A binder for this site has to cover nonpolar side chains while finding partners for the charged and polar groups among them. The site spans helices, strands and loops of a DUF3906 domain-containing protein from Bacillaceae, and the binder is a nanobody. All structures and binding outcomes here are computational estimates, and none has been measured.

Target: MNTYRIQMNCGQIAYLCDFFSQYEDEQIQTVLLSANRVQAVFEAKTPLDIEEAVKHLKQVFQLSKFGPGLYFTIKNM

Starting nanobody: EVQLQASGGGLVQPGGSLRLSCAASGITISGYPMSWYRQAPGKQREVVATIYNGDITLYQDSVEGRFTISRDMAKNTVYLQMNSLKPEDTAVYFCNALRYTRVLIEYWGQGTQVTVSS

Here is the predicted structure of the unmutated complex.
């Protein structure tokens, strides 16, 4: 089990905060640590490697009803 | 049974203040991002403020600096302190709880009317 700090950036950061503030699926669990209008930091707990974890987070958000039409970035800190 | 009971609306003059309360039952508010939304006649419902775990907050630009969202965990209640009220703040205000775990979980309270008029 790995723990990562994940930074997300978006001009509409609230969509990412709403989605990831206390998100959980079979692969990953995230909790919001801090946010401002364009950036948020999350703690991610997952058995995945960091590259796979970032890819997974991008995929789950992109497939949500919030993801289409938003420009956002997700990276390891 | 989950209920979100919004209260504290009323008629105030421009520049006045109101405090809205949202008392929750059936859920513990610490488990949910909690939001206030508002809807003016003929307009879409819009988010005004959200409070997340750790008391992290986000505000709509038009209310930042004037409105403050907060919560009291012992009373299981979320508040919206509204200062420097303007006629454009006139709307029905709604309390909302939203969480993504394995599925989307969302609850809405009934609205409370805020009217800002001279």

Numbering runs sequentially along each chain, not by an antibody scheme. Each mutant is made from and compared with the working design, the best so far, which changes only when a mutant outperforms it.

What happens with Y52L, in the nanobody's CDR2 loop?

Prediction: Computed binding goes down sharply. The tyrosine rests against target C17, S21 and L32 and hydrogen-bonds to target D18, whereas the leucine mutant cannot be placed reliably. Being hydrophobic is apparently not enough here.

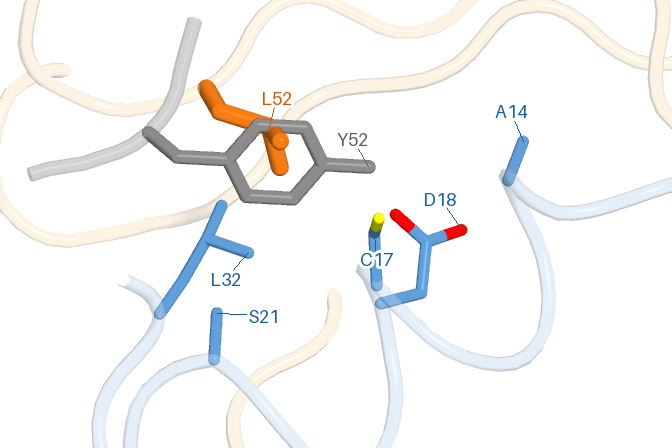
Y52L beside target C17, D18, S21 and L32, with the old side chain gray, the new one orange and target residues blue. Dashes in these pictures mark polar contacts in a single prediction; the description keeps to bonds found in a majority of the models.

What does L104M do in CDR3?

Prediction: The ranking is essentially unchanged, so leucine stays. It only grazes target K65, and methionine makes no lasting contact, so little seems to be at stake.

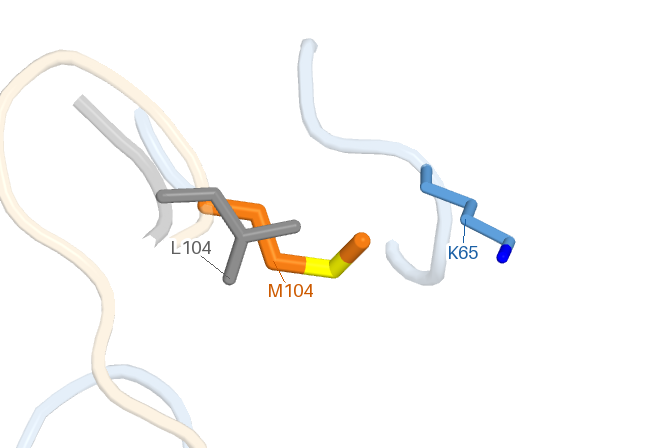
L104M near target K65.

How does a polar amide fare in CDR2, with Y52N?

Prediction: This mutant ranks far worse. Tyrosine's packing and its bond to target D18 give way to an uncertain pose. Asparagine can also hydrogen-bond, but that ability alone appears insufficient.

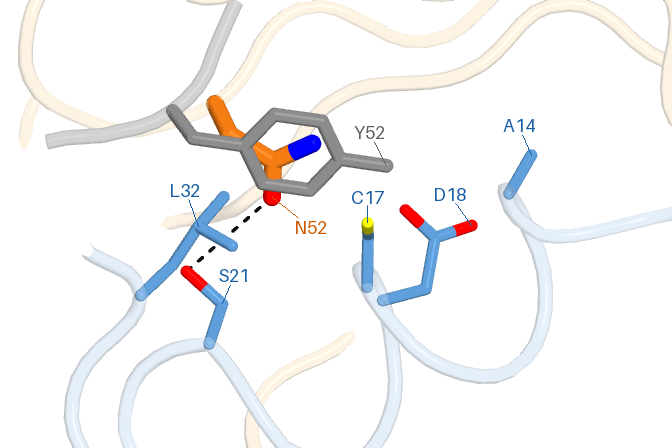
Y52N with target C17, D18, S21 and L32.

What about proline at the same position, Y52P?

Prediction: The modelled interface improves, and Y52P enters the working design. Proline still touches target C17 and L32, and backbone hydrogen bonds to target S21 and Q22 appear. Target D18 loses the tyrosine but gains packing from binder P33 and a hydrogen bond from binder S35. Binder Y37 also meets target Y15, while binder I56 leaves target L33. The gain may come from this wider rearrangement.

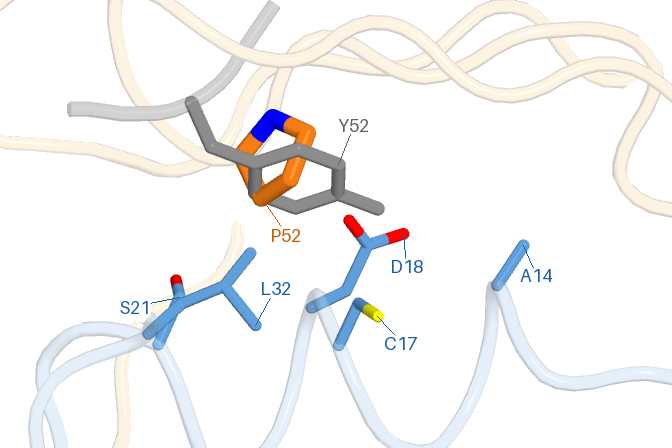
Y52P with target C17, D18, S21 and L32.

How does proline fare in CDR3, with R99P?

Prediction: It underperforms badly in silico. Arginine only brushes target Q22, yet the mutant has no dependable pose. So faint a contact cannot explain the loss; proline may distort the loop.

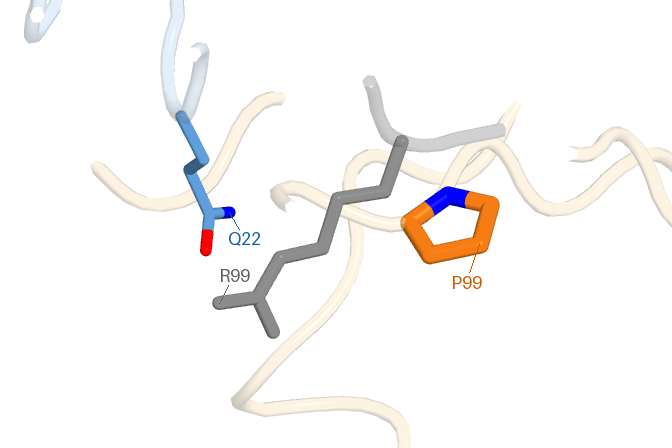
R99P near target Q22, with the mutant laid onto the earlier design's pose.

What follows from lengthening a CDR2 side chain with T50M?

Prediction: The result is a much poorer predicted binder. Threonine touches target A14 and D18 and hydrogen-bonds to the latter. Methionine keeps the packing and adds target C17, but loses the bond. Binder P33 and S35 also let go of target D18, while binder Y37 leaves target Y15 and bonds to that aspartate. The carboxylate probably ends up less well accommodated.

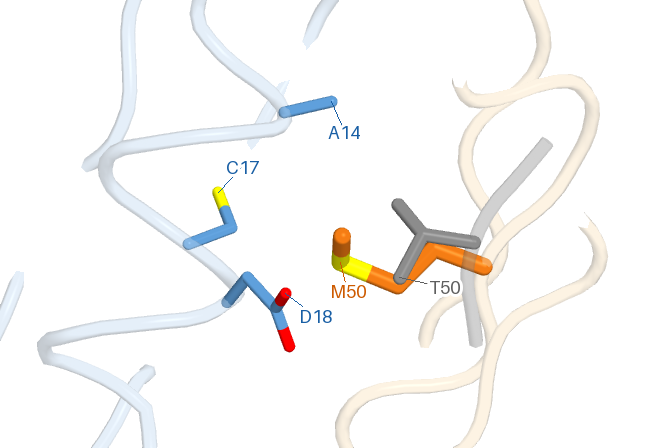
T50M with target A14, C17 and D18.

What if L58R puts a positive charge in CDR2?

Prediction: Computed binding falls steeply. Leucine lies against target I13, C17, A35 and N36, while the arginine mutant finds no convincing placement. This largely nonpolar patch seems a poor home for a long, charged side chain.

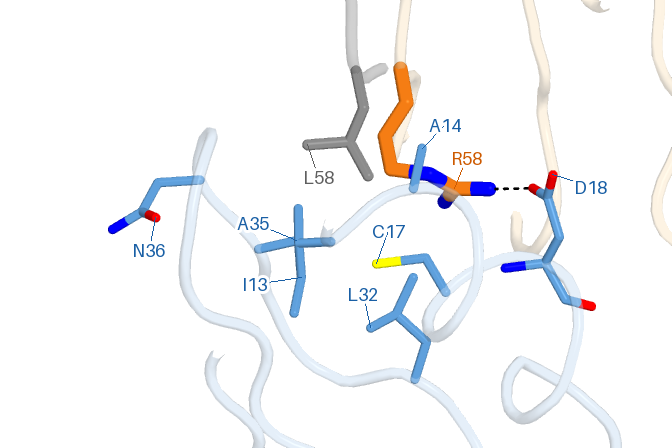
L58R among target I13, C17, A35 and N36.

Does adding a methyl group in CDR1, through S30T, matter?

Prediction: Computed binding holds about level, and serine is kept. Both residues merely skim target Q22, suggesting a peripheral position.

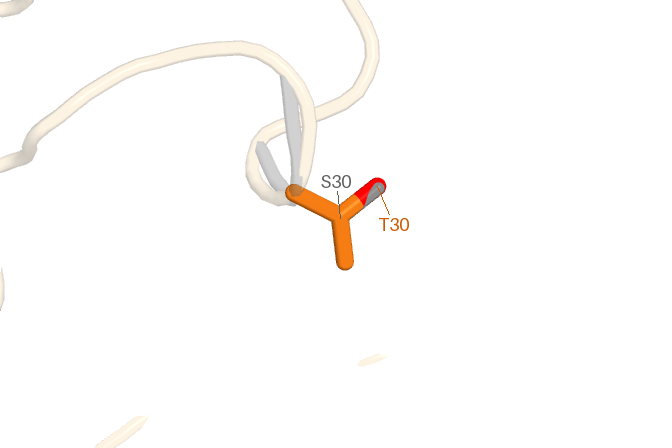
S30T, with no target residue near enough to draw.

What comes of removing a CDR3 side chain with L98G?

Prediction: The modelled interface deteriorates greatly. Leucine contacts target D18 and F66, whereas glycine scarcely reaches the aspartate. Binder P33 also loses target D18, although binder Y100 picks up target F66. Lost packing and a looser backbone may both contribute.

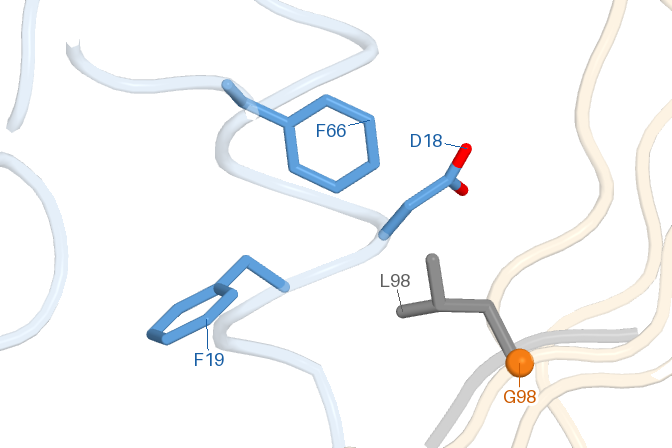
L98G with target D18, F19 and F66.

How do L98D and R102A fare together in CDR3?

Prediction: The pair ranks far worse. Aspartate replaces leucine's packing with a negative charge close to target D18, which also loses its hydrogen bond from binder T50. Alanine keeps the backbone bond to target E24, but gives up arginine's salt bridge to it and the contact with target E26. Repulsion and the lost bridge are both plausible causes, and this mutant cannot separate them.

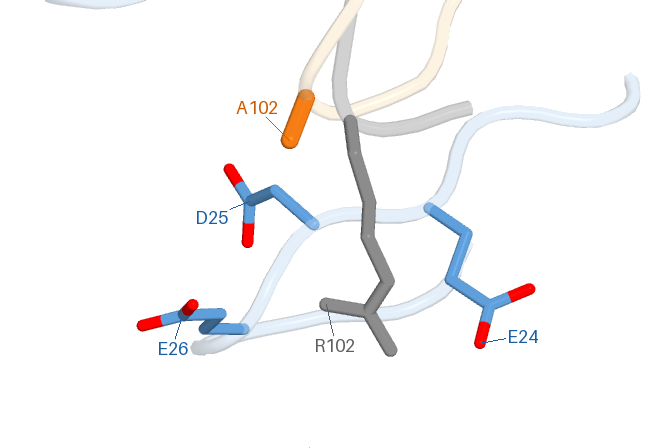
R102A with target E24, D25 and E26.

What does an aromatic ring do in CDR2, with L58Y?

Prediction: It makes a far poorer predicted binder. Leucine's fit against target I13, C17, A35 and N36 is replaced by an unreliable pose. Tyrosine is uncharged, so shape probably matters at this patch too.

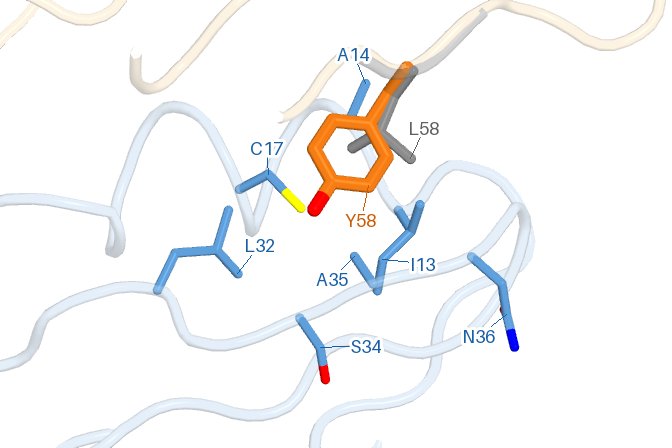
L58Y among target I13, C17, A35 and N36.

What happens when Y100N trades a CDR3 ring for an amide?

Prediction: Computed binding goes up, and Y100N joins Y52P in the working design. Asparagine preserves the packing against target F19 and Y23 and the backbone bond to target E24, and adds a hydrogen bond to the backbone of target F19. Binder T101 and R102 settle against target E24, and a bond to target Q22 appears at binder T101 as one disappears at binder P52. The smaller polar residue may let the loop sit more snugly.

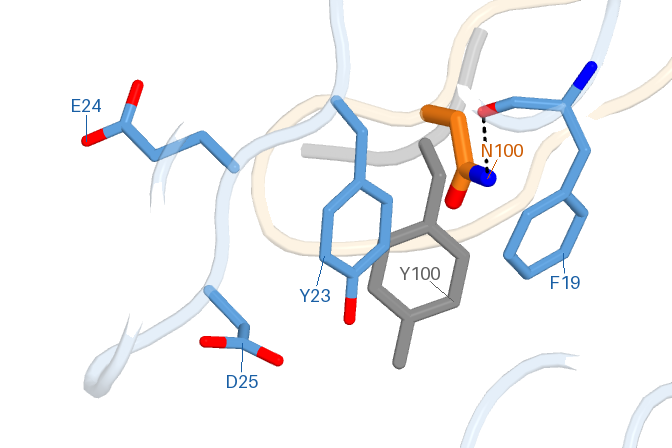
Y100N with target F19, Y23 and E24.

How does histidine fare in CDR2, with L58H?

Prediction: The mutant underperforms by a wide margin in silico. Histidine retains target I13 and A14 and reaches target R37, bonding to its backbone, but abandons target C17, A35 and N36. The new bond apparently cannot replace leucine's fit.

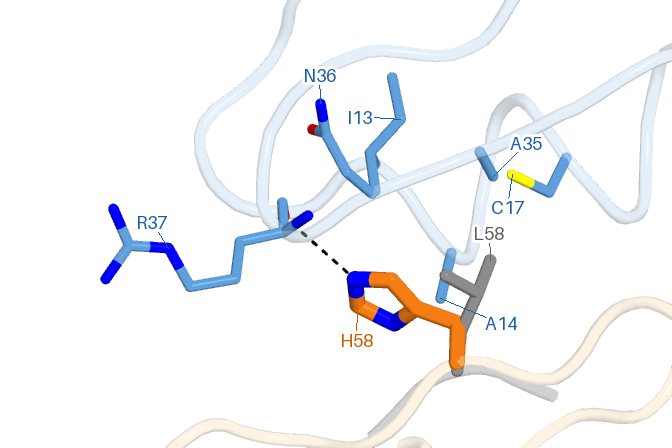
L58H with target I13, A14, C17 and R37.

What results from combining P52Y in CDR2 with T101R in CDR3?

Prediction: This mutant ranks better, and both mutations are carried forward. The restored tyrosine covers target C17, D18, S21 and L32 and again bonds to the aspartate, while the contacts that binder P33, S35 and Y37 gained with proline vanish. Binder N53, I56 and L98 gain packing against target Q22, L33 and D18, respectively. Arginine keeps threonine's contact with target E24 but not its bond to target Q22. Neither mutation can be credited alone.

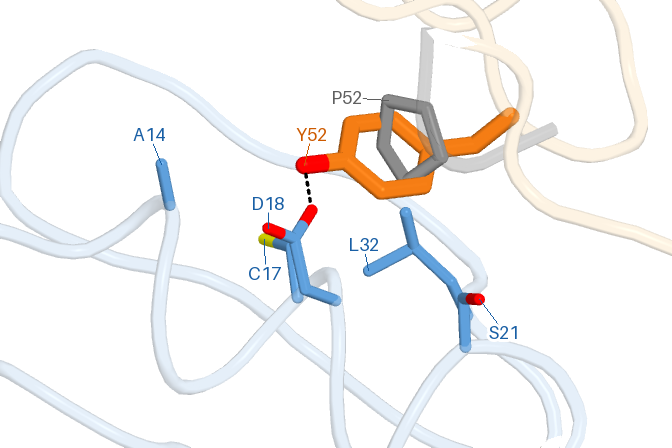
P52Y with target C17, D18, S21 and L32.

In this new background, what does Y52M do in CDR2?

Prediction: The modelled interface deteriorates severely, leaving no trustworthy pose. Flexible methionine cannot supply tyrosine's bond to target D18, and presumably does not encourage the alternative arrangement seen with proline.

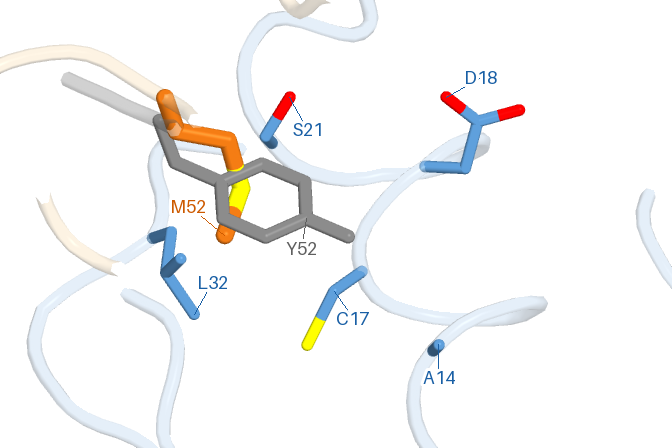
Y52M with target C17, D18, S21 and L32.

And what of a positive charge there, Y52R?

Prediction: Computed binding drops a long way. Arginine could in principle pair with target D18, tyrosine's partner, but no credible complex emerges. Complementary charge seems to be no substitute for fit.

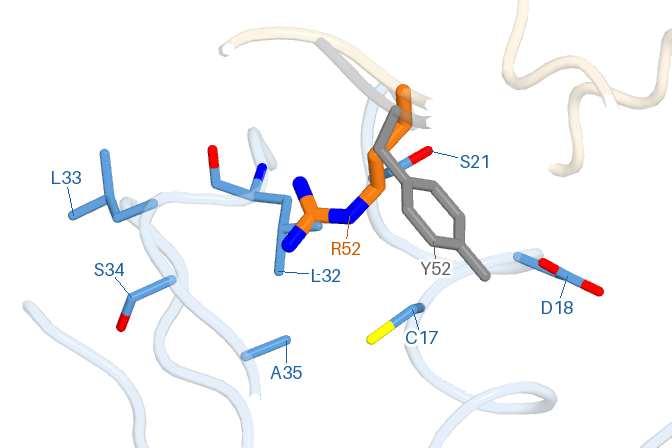
Y52R near target C17, D18, S21 and L32, with the mutant laid onto the earlier design's pose.

What do N100S and R102F do together in CDR3?

Prediction: They rank much worse. Serine holds none of asparagine's contacts with target F19, Y23 and E24. Phenylalanine meets those two aromatic residues but loses arginine's salt bridge and backbone bond to target E24. Binder R101 and L104 lose packing too, suggesting a shifted loop, though the blame cannot be divided.

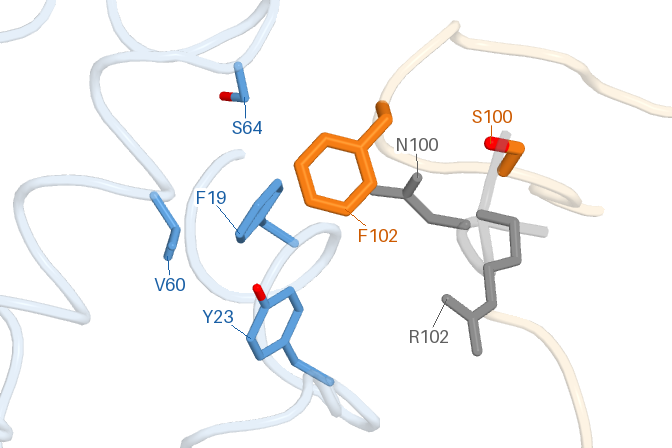
N100S and R102F near target F19, Y23, V60 and S64, with the old binder laid onto the new pose.

How do two charges in CDR1, G31E and Y32R, affect the design?

Prediction: The mutant is a poorer predicted binder. Both positions hardly reach target Q22, before or after. The effect may be indirect, since binder N100 loses target F19 and Y23, even as binder R101 takes over the bond to the backbone of target F19.

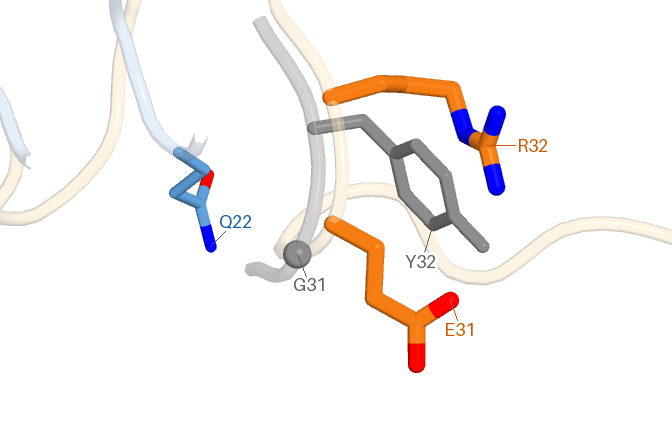
G31E and Y32R near target Q22.

The best design overall carries Y100N and T101R, with tyrosine restored at position 52. It ranks far better than the start, and its interface is predicted with confidence.

Final nanobody: EVQLQASGGGLVQPGGSLRLSCAASGITISGYPMSWYRQAPGKQREVVATIYNGDITLYQDSVEGRFTISRDMAKNTVYLQMNSLKPEDTAVYFCNALRNRRVLIEYWGQGTQVTVSS

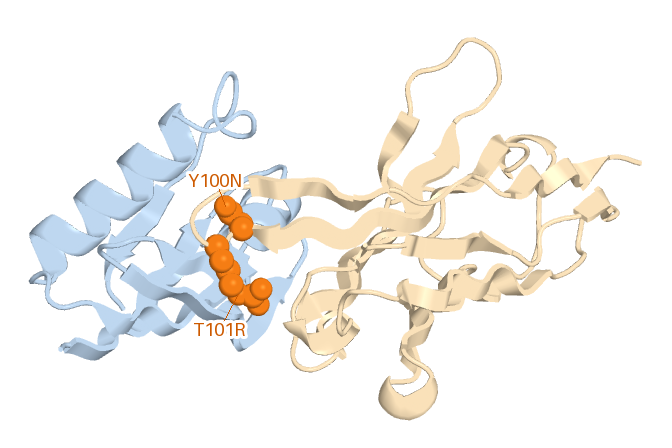
The final complex, with the target pale blue, the binder pale orange and the changed side chains, N100 and R101, as orange spheres.

Against this target, the predictions favor a CDR2 that covers nonpolar surface while giving target D18 a hydrogen-bond partner. Binder Y52 does both, supported by I56 on target L32 and L33, N53 bonded to the backbone of target L32, and L58 on target A14 and C17. Position 58 prefers leucine to every charged or aromatic replacement tried. Position 52 accepts tyrosine or, with rearranged contacts, proline, but not leucine, asparagine, methionine or arginine.

In CDR3, they favor leucine at 98 against target D18 and F66, and asparagine at 100 for packing and hydrogen bonds to the target backbone. Binder R101 and R102 engage target E24, the latter through a salt bridge, and binder L104 covers target F19 and F66. Further salt bridges join binder E106 to target K65 and framework D61 and E64 to target R37, though no mutant tests them.

The predictions argue against methionine at binder position 50, glycine at 98 and proline at 99. With less certainty, because the mutations come in pairs, they also disfavor an acid beside target D18, replacing binder R102, and adding charges at binder positions 31 and 32.